The target is a kringle domain of human tissue-type plasminogen activator: CYFGNGSAYRGTHSLTESGASCLPWNSMILIGKVYTAQNPSAQALGLGKHNYCRNPDGDAKPWCHVLKNRRLTWEYCDVPSC

The starting binder is an antibody Fv: VH: QVQLQESGPGLVKPSETLSLTCTVSGFSVSGGLWHWVRQAPGKGLEWLGVILLGGVTHYNTPFTSRLTISVDTSKNQFSLKLSSVTAADTAVYYCARIRLHHSSHWGQGTLVTVSS VL: EIVLTQSPDFQSVTPKEKVTITCRASQSVYGYLHWYQQKPDQSPKLLIKHASTLDSGIPSRFSGSGSGTDFTLTINSLEAEDAATYYCQQRNSWPLTFGQGTKLEIK

This is the structural model for those sequences.
């Protein structure tokens, strides 16, 4: 579960509310983006070589990037609030 | 709901340091994603930088040597310091909370004039 | 740095007309393109988030479309209160950047 908006969430959930699998934060399609495992801020934001749900931007709850119909987008994760 | 208000001197002398504070209400400044944006008179919006969760900063390239953004948790404020200012730094300065997928919250803006 | 180029820079328009403003990015920003409205002496107000989603409280005459590098803001039936300067913003990559602005005036 996550507290607050989940900005501190460091669990291992990796599925979205629609059941889609999260892309790894070090995925090649994310290179150059504001929130990736390659950025200097990654560790402080909980980003790394994993596909776990995170909230690096103070969103309403943990989320991740997903591919839908071969297009990059994002979705909130199916992680319960504590 | 988040409310932001800029404060600081409206006049700064050339070569000195421009210092502004943004007071945050309705949300903890520890929540991060605090931006500074400026707008020179009659010109467009220019992003200056951000302080993220955990205190990590990103600055726009022209400002990396002159800009410092910091957080004061005891006063629930974040701040901007821009050193070695010139007339080109005259602008309305906005503090803002900008998130990747969501709306944004902006202060009212404060004009800072750099003049002798 | 991703450069956003808006077109037109300025447009004088008649109420009730359809207005189209474009924003072209120098490289793909995927869907991370947002639109703001700014009236004189006011802070920017978000209109469209993530290319096509209206922000809360924004009239339905505003719409956004596009992905990748080419984006459009449409005002379907212009009202006098829509006279303002409009900016696109990308949130795909640091540094965040804005377009140069499009000023709309009423004839």
């Amino acid at each position: 579960c996550y507290f607050g908006n989940g900005s501190a969430y460091r669990g291992t959930h990796s599925l979205t509310e629609s059941g889609a699998s999260c892309l790894p934060w070090n995925s090649m399609i994310l290179i150059g983006k504001v929130y990736t495992a390659q950025n200097p801020s990654a560790q402080a934001l909980g980003l790394g070589k994993h596909n776990y749900c995170r909230n690096p931007d103070g969103d309403a709850k943990p989320w991740c990037h997903v591919l839908k119909n071969r297009r990059l987008t994002w979705e909130y994760c199916d992680v319960p609030s504590c | 709901q988040v409310q932001l208000q800029e404060s600081g001197p409206g006049l700064v002398k050339p070569s000195e340091t421009l210092s502004l504070t943004c007071t945050v209400s309705g949300f903890s400044v520890s929540g991060g994603l605090w931006h500074w944006v400026r707008q020179a008179p009659g010109k467009g919006l220019e992003w200056l930088g951000v302080i993220l969760l955990g205190g990590v900063t990103h600055y726009n390239t022209p400002f990396t040597s002159r800009l410092t953004i910091s957080v004061d948790t005891s006063k629930n404020q974040f701040s901007l310091k821009l050193s070695s200012v010139t007339a080109a730094d005259t602008a309305v300065y906005y503090c803002a909370r900008i998130r990747l997928h969501h709306s944004s919250h902006w202060g009212q803006g404060t004009l800072v004039t750099v003049s002798s | 740095e991703i450069v956003l180029t808006q077109s037109p820079d300025f447009q004088s328009v008649t109420p009730k007309e359809k207005v189209t403003i474009t924003c072209r990015a120098s490289q793909s920003v995927y869907g991370y393109l947002h639109w703001y409205q700014q009236k004189p002496d006011q802070s920017p107000k978000l209109l469209i988030k993530h290319a096509s989603t209206l922000d809360s409280g924004i009239p339905s005459r505003f719409s956004g479309s596009g992905s990748g590098t080419d984006f459009t803001l449409t005002i379907n039936s212009l009202e006098a209160e829509d006279a303002a300067t409009y900016y696109c913003q990308q949130r795909n990559s640091w540094p965040l950047t804005f377009g140069q602005g499009t000023k709309l005036e009423i004839k």

Binder residues carry H: for the heavy chain or L: for the light chain, and target residues have no prefix. Numbering runs sequentially along each chain, without an antibody scheme. All structures and outcomes here are computed, not measured in an experiment.

The site offers aromatic surface at Y35, W63 and W74, along with a loop that runs through P56, G58 and the acidic D57 and D59. The heavy chain covers this region and the helix residue L45, while the light chain lies against K33, V34 and H65. Each trial makes its swap or swaps in the parent, the best design so far.

Trial 1 swaps L to F at position H:100, and predicted binding moves downward. In the parent, this CDR-H3 leucine nestles against V34, Y35, D57 and W63, while its backbone hydrogen bonds to D57. The variant cannot be placed reliably on the target, but a rigid, larger ring may fit poorly in a space that suits branched leucine.

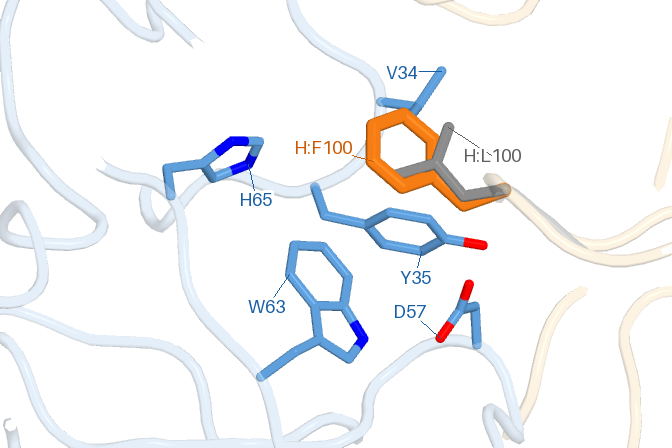
L to F at position H:100 beside V34, Y35, D57 and W63, with the old side chain gray, the new one orange and target residues blue. Each close-up shows one of several predicted models, with close polar atoms joined by dashes; the text counts only contacts that most of the models share.

In trial 2, H to Q at position H:101 weakens modelled binding. The histidine rests against W63 and W74 and hydrogen bonds to D59. Glutamine's contacts are uncertain. It can form hydrogen bonds too, so the missing ingredient may be a flat ring to set against the tryptophans.

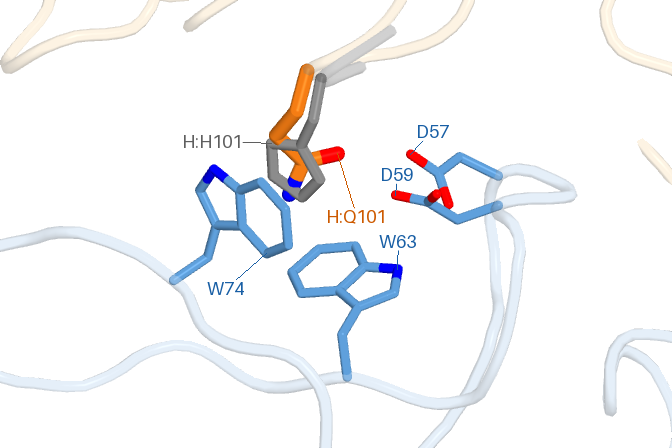
H to Q at position H:101, with D59, W63 and W74.

Trial 3 tries H to L at position H:101, and predicted affinity worsens. Again there is no trustworthy structure to inspect. Since leucine is hydrophobic, the result suggests that greasy surface alone cannot replace histidine's fit against W63 and W74.

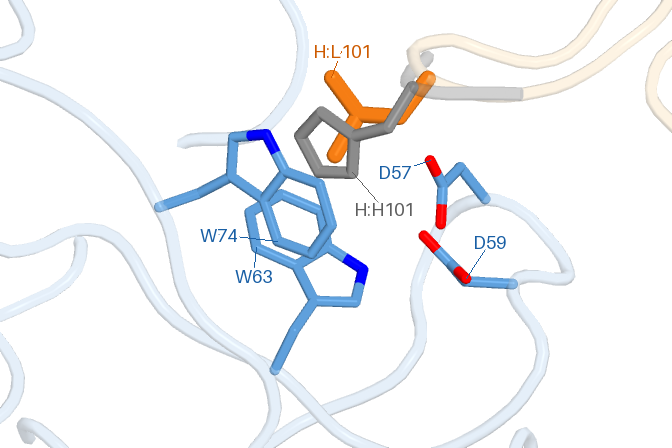
H to L at position H:101, with D59, W63 and W74.

With Y to F at position L:32 in trial 4, the binder is expected to bind less strongly. This CDR-L1 tyrosine touches H65 and hydrogen bonds to it, and phenylalanine lacks the hydroxyl for that bond. The loss may matter in this particular parent, though the variant's pose is too uncertain to confirm it.

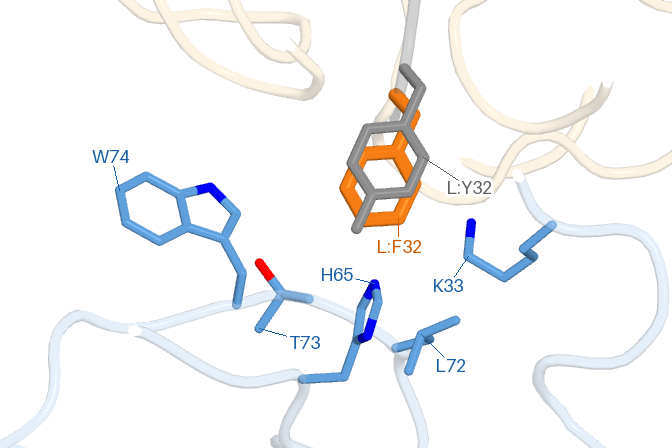
Y to F at position L:32, with K33, H65, L72 and W74.

After H to N at position H:58 in trial 5, modelled binding moves neither up nor down, and the parent stays. This CDR-H2 histidine only grazes S41. Asparagine's placement is unresolved, but there was probably little to lose.

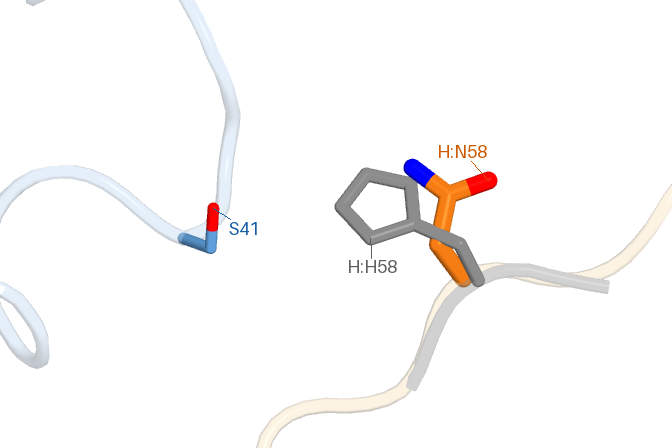
H to N at position H:58, with S41.

In trial 6, Y to L at position L:32 weakens predicted binding. Leucine gives up both the ring and the hydroxyl that tyrosine presents to H65. No dependable pose shows what replaces them, but the starting interface seems to prefer the whole tyrosine.

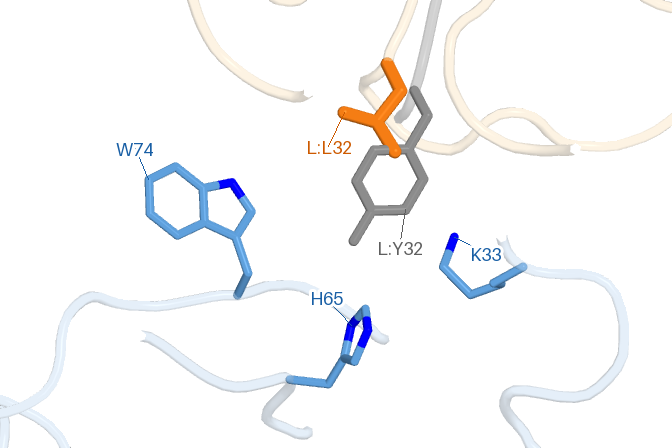
Y to L at position L:32, with K33, H65 and W74.

Trial 7 swaps L to N at position H:33, and predicted affinity improves greatly. The CDR-H1 leucine lay against D57, offering only hydrocarbon to a charged neighbor. Asparagine keeps that contact and hydrogen bonds to Y35 and the P56 backbone, so a compact polar group appears to suit this spot better.

The surroundings adjust too. The H:G31 backbone now bonds to N5, and H:R97 takes over from H:R99 in bonding to the G58 backbone, while H:H101 loses its bond to D59. The benefit may be spread across this rearrangement. The H:N33 design becomes the parent.

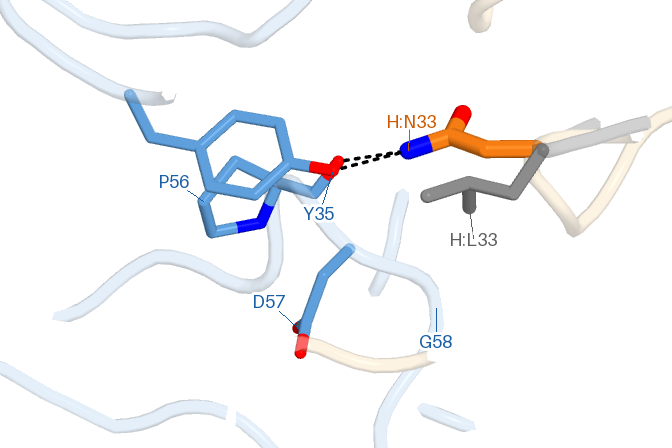
L to N at position H:33, with Y35, P56, D57 and G58.

Bearing R to Y at position H:99 in trial 8, the binder has about the same computed binding strength. Tyrosine lies along G58 and D59 as arginine did, while nearby contacts are both gained and lost. A positive charge here seems dispensable despite the neighboring acid. The parent keeps its arginine.

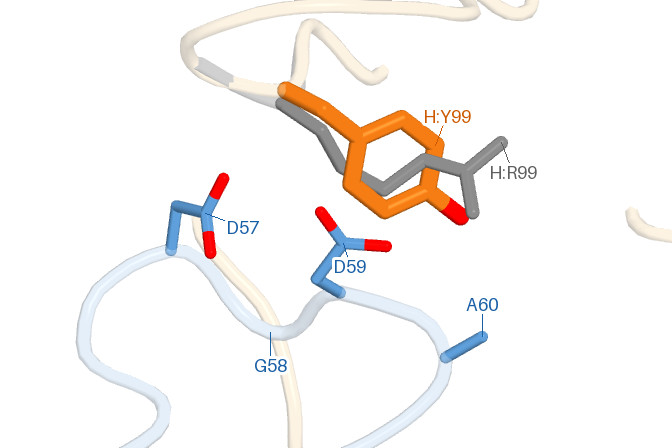
R to Y at position H:99, with D57, G58, D59 and A60.

Trial 9 swaps L to E at position H:53, and modelled binding drops. The CDR-H2 leucine sits against S7 and L45, which glutamate hardly reaches. H:N33 also trades its bonds to Y35 and P56 for one to the D57 backbone. A carboxylate is costly to pull out of water and is probably a poor partner for nonpolar L45.

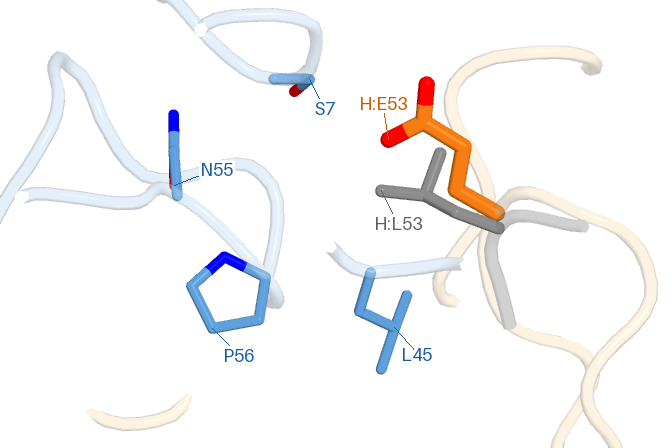
L to E at position H:53, with S7, L45, N55 and P56.

Trial 10 combines N to S at position H:33 with H to S at position H:102, and the pair improves predicted binding. H:S33 still touches D57 but gives up asparagine's bonds to Y35 and P56. In CDR-H3, H:H102 only brushed D59 and Y76 in the parent, whereas H:S102 hydrogen bonds to D59. A short hydroxyl side chain is a natural partner for a carboxylate, but neither swap is tested alone, so neither can take the credit. Both pass into the new parent.

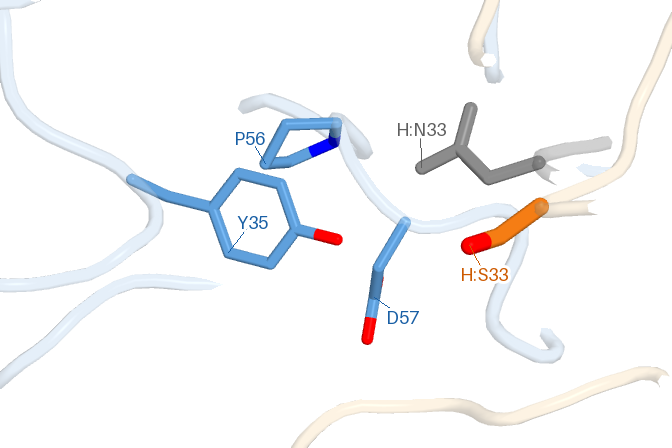
N to S at position H:33, with Y35, P56 and D57.

Trial 11 makes Y to F at position L:32 in this parent, and predicted affinity is maintained. The ring stays against K33 while the hydrogen bond to H65 disappears. The same swap was unfavorable in trial 4, which suggests that the hydroxyl's value depends on the rest of the interface. Tyrosine is retained.

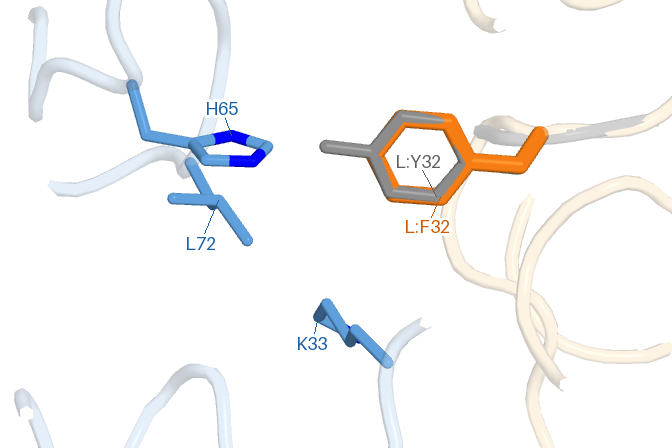
Y to F at position L:32, with K33, H65 and L72.

With S to Y at position H:33 in trial 12, the binder is predicted to bind far less strongly. Where serine touched only D57, tyrosine spreads across L45, P56, D57 and G58 and bonds to the P56 backbone. Meanwhile, H:G31 loses its bond to N5, H:L52 leaves L45, and H:L53 shifts from S7 to L45. The large ring probably makes its contacts by pushing its neighbors out of position, so a residue can touch more of the target while the design gets worse.

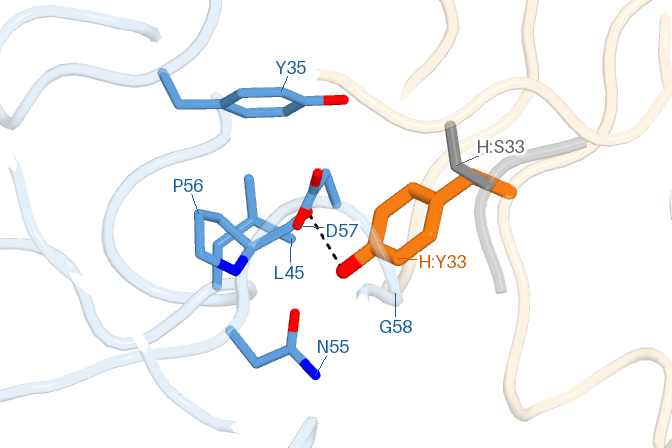
S to Y at position H:33, with L45, P56, D57 and G58.

After H to T at position H:101 in trial 13, computed binding moves downward. Histidine spans W63 and W74. Threonine touches and hydrogen bonds to W74 but no longer reaches W63. Nearby, H:R99 loses its salt bridge to D59 and H:L100 loses contact with V34. Together with the glutamine and leucine results, this points to histidine's ring shape as the useful feature.

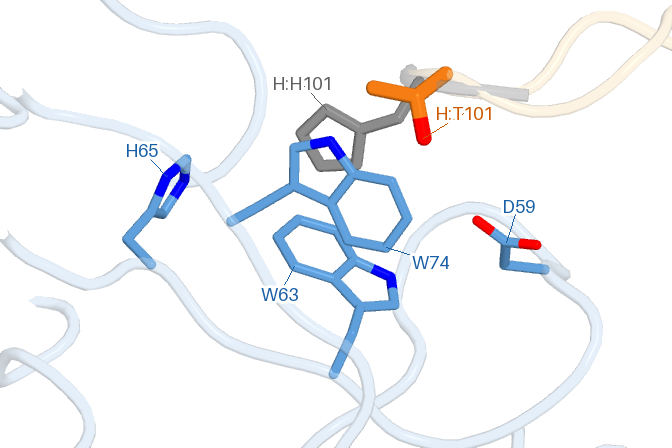
H to T at position H:101, with D59, W63, H65 and W74.

In trial 14, S to H at position H:33 sharply weakens modelled binding. Histidine keeps serine's contact with D57 and adds a bond to the P56 backbone, but H:L52 comes off L45 and H:L100 comes off V34. Asparagine, tyrosine and histidine all bond to P56, with very different outcomes. Size is the likelier explanation, with both rings too bulky here.

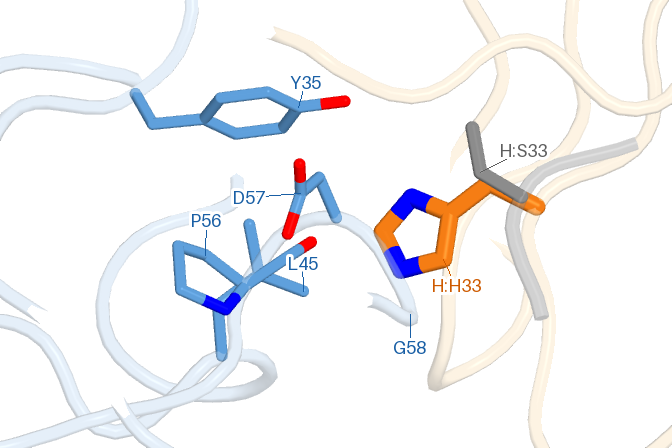
S to H at position H:33, with Y35, L45, P56 and D57.

Trial 15 swaps G to L at position H:31, and expected affinity holds steady. The hydrogen bond to N5 comes from the binder's backbone and survives, and leucine adds contact with the same residue. Extra hydrocarbon against a polar asparagine apparently brings little, and glycine stays.

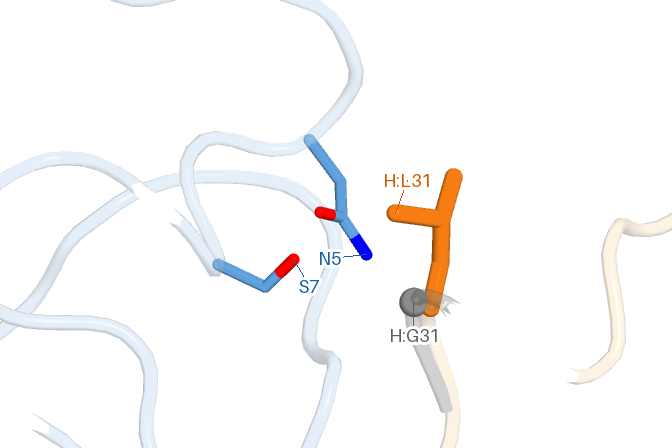
G to L at position H:31, with N5 and S7.

Carrying R to V at position L:91 in trial 16, the binder is modelled to bind about as strongly as the parent. Either side chain at this CDR-L3 position merely skims V34, which may be why such a change in size and charge is tolerated. Some heavy-chain contacts shift without net benefit, and the swap is not kept.

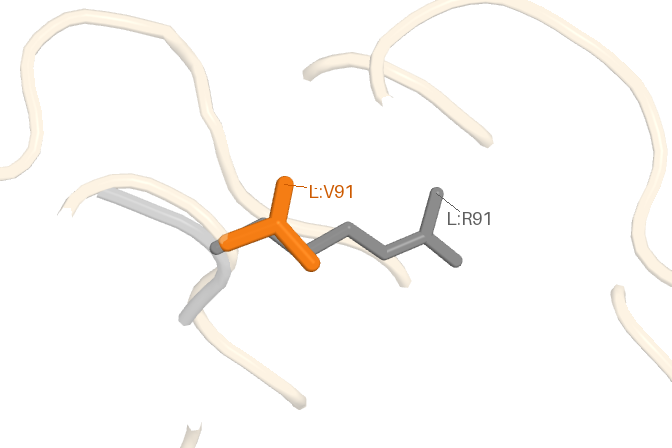
R to V at position L:91, with no target residue close enough to be drawn.

Trial 17 swaps L to P at position H:53, and predicted binding moves slightly upward. Proline preserves leucine's contact with S7, and neighboring H:L52 gains contact with Y35. Proline restricts the backbone and may steady CDR-H2 without the charge that glutamate brought, though the contacts explain little beyond that. This design becomes the parent.

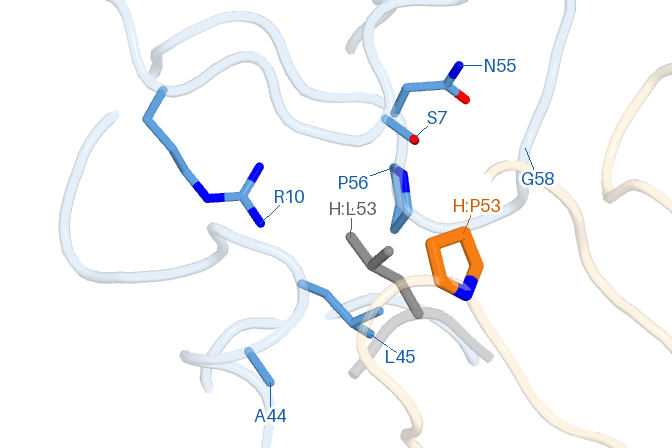
L to P at position H:53, with S7, A44, L45 and P56.

In trial 18, Y to F at position L:32 has essentially no effect on predicted binding. In this parent, tyrosine leans on K33 and has no bond to H65 to lose. Phenylalanine touches both K33 and L72, while H:H101 loses contact with W63. These changes may offset each other, and tyrosine stays.

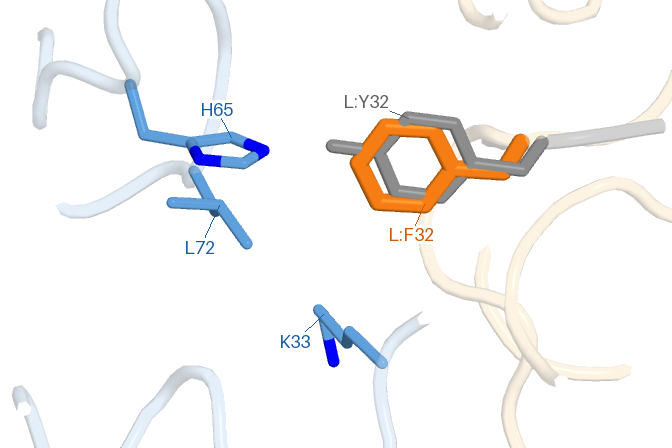
Y to F at position L:32, with K33, H65 and L72.

The best design overall comes from trial 17 and is predicted to bind far better than the start. It carries L to S at position H:33, L to P at position H:53 and H to S at position H:102.

Its sequence is: VH: QVQLQESGPGLVKPSETLSLTCTVSGFSVSGGSWHWVRQAPGKGLEWLGVILPGGVTHYNTPFTSRLTISVDTSKNQFSLKLSSVTAADTAVYYCARIRLHSSSHWGQGTLVTVSS VL: EIVLTQSPDFQSVTPKEKVTITCRASQSVYGYLHWYQQKPDQSPKLLIKHASTLDSGIPSRFSGSGSGTDFTLTINSLEAEDAATYYCQQRNSWPLTFGQGTKLEIK

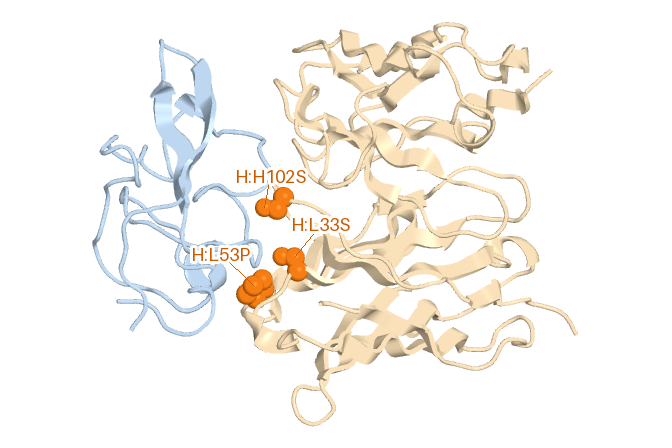
The whole final complex, with the target pale blue, the binder pale orange and the side chains that differ from the start as orange spheres.

Against this target, the predictions favor a CDR-H3 that fits the aromatic surface closely, with leucine at H:100 against V34, Y35 and W63, and histidine at H:101 across W63 and W74. Along the acidic loop they favor compact polar side chains: asparagine at H:33 or, better, serine there together with a serine at H:102 that bonds to D59. Uncharged residues suit H:53 beside S7, with proline slightly ahead of leucine.

In the final model, H:R97 bonds to the G58 backbone, H:L52 and H:V56 cover L45, and L:N92, L:S93 and L:W94 hydrogen bond along G32 to V34, though no trial tests these positions. An aromatic ring is the safer choice at L:32, with tyrosine holding up in every parent. H:31, H:58, H:99 and L:91 each tolerate the one alternative tried. The predictions argue against phenylalanine at H:100, glutamine, leucine or threonine at H:101, glutamate at H:53 and, most strongly, leucine or a bulky ring at H:33.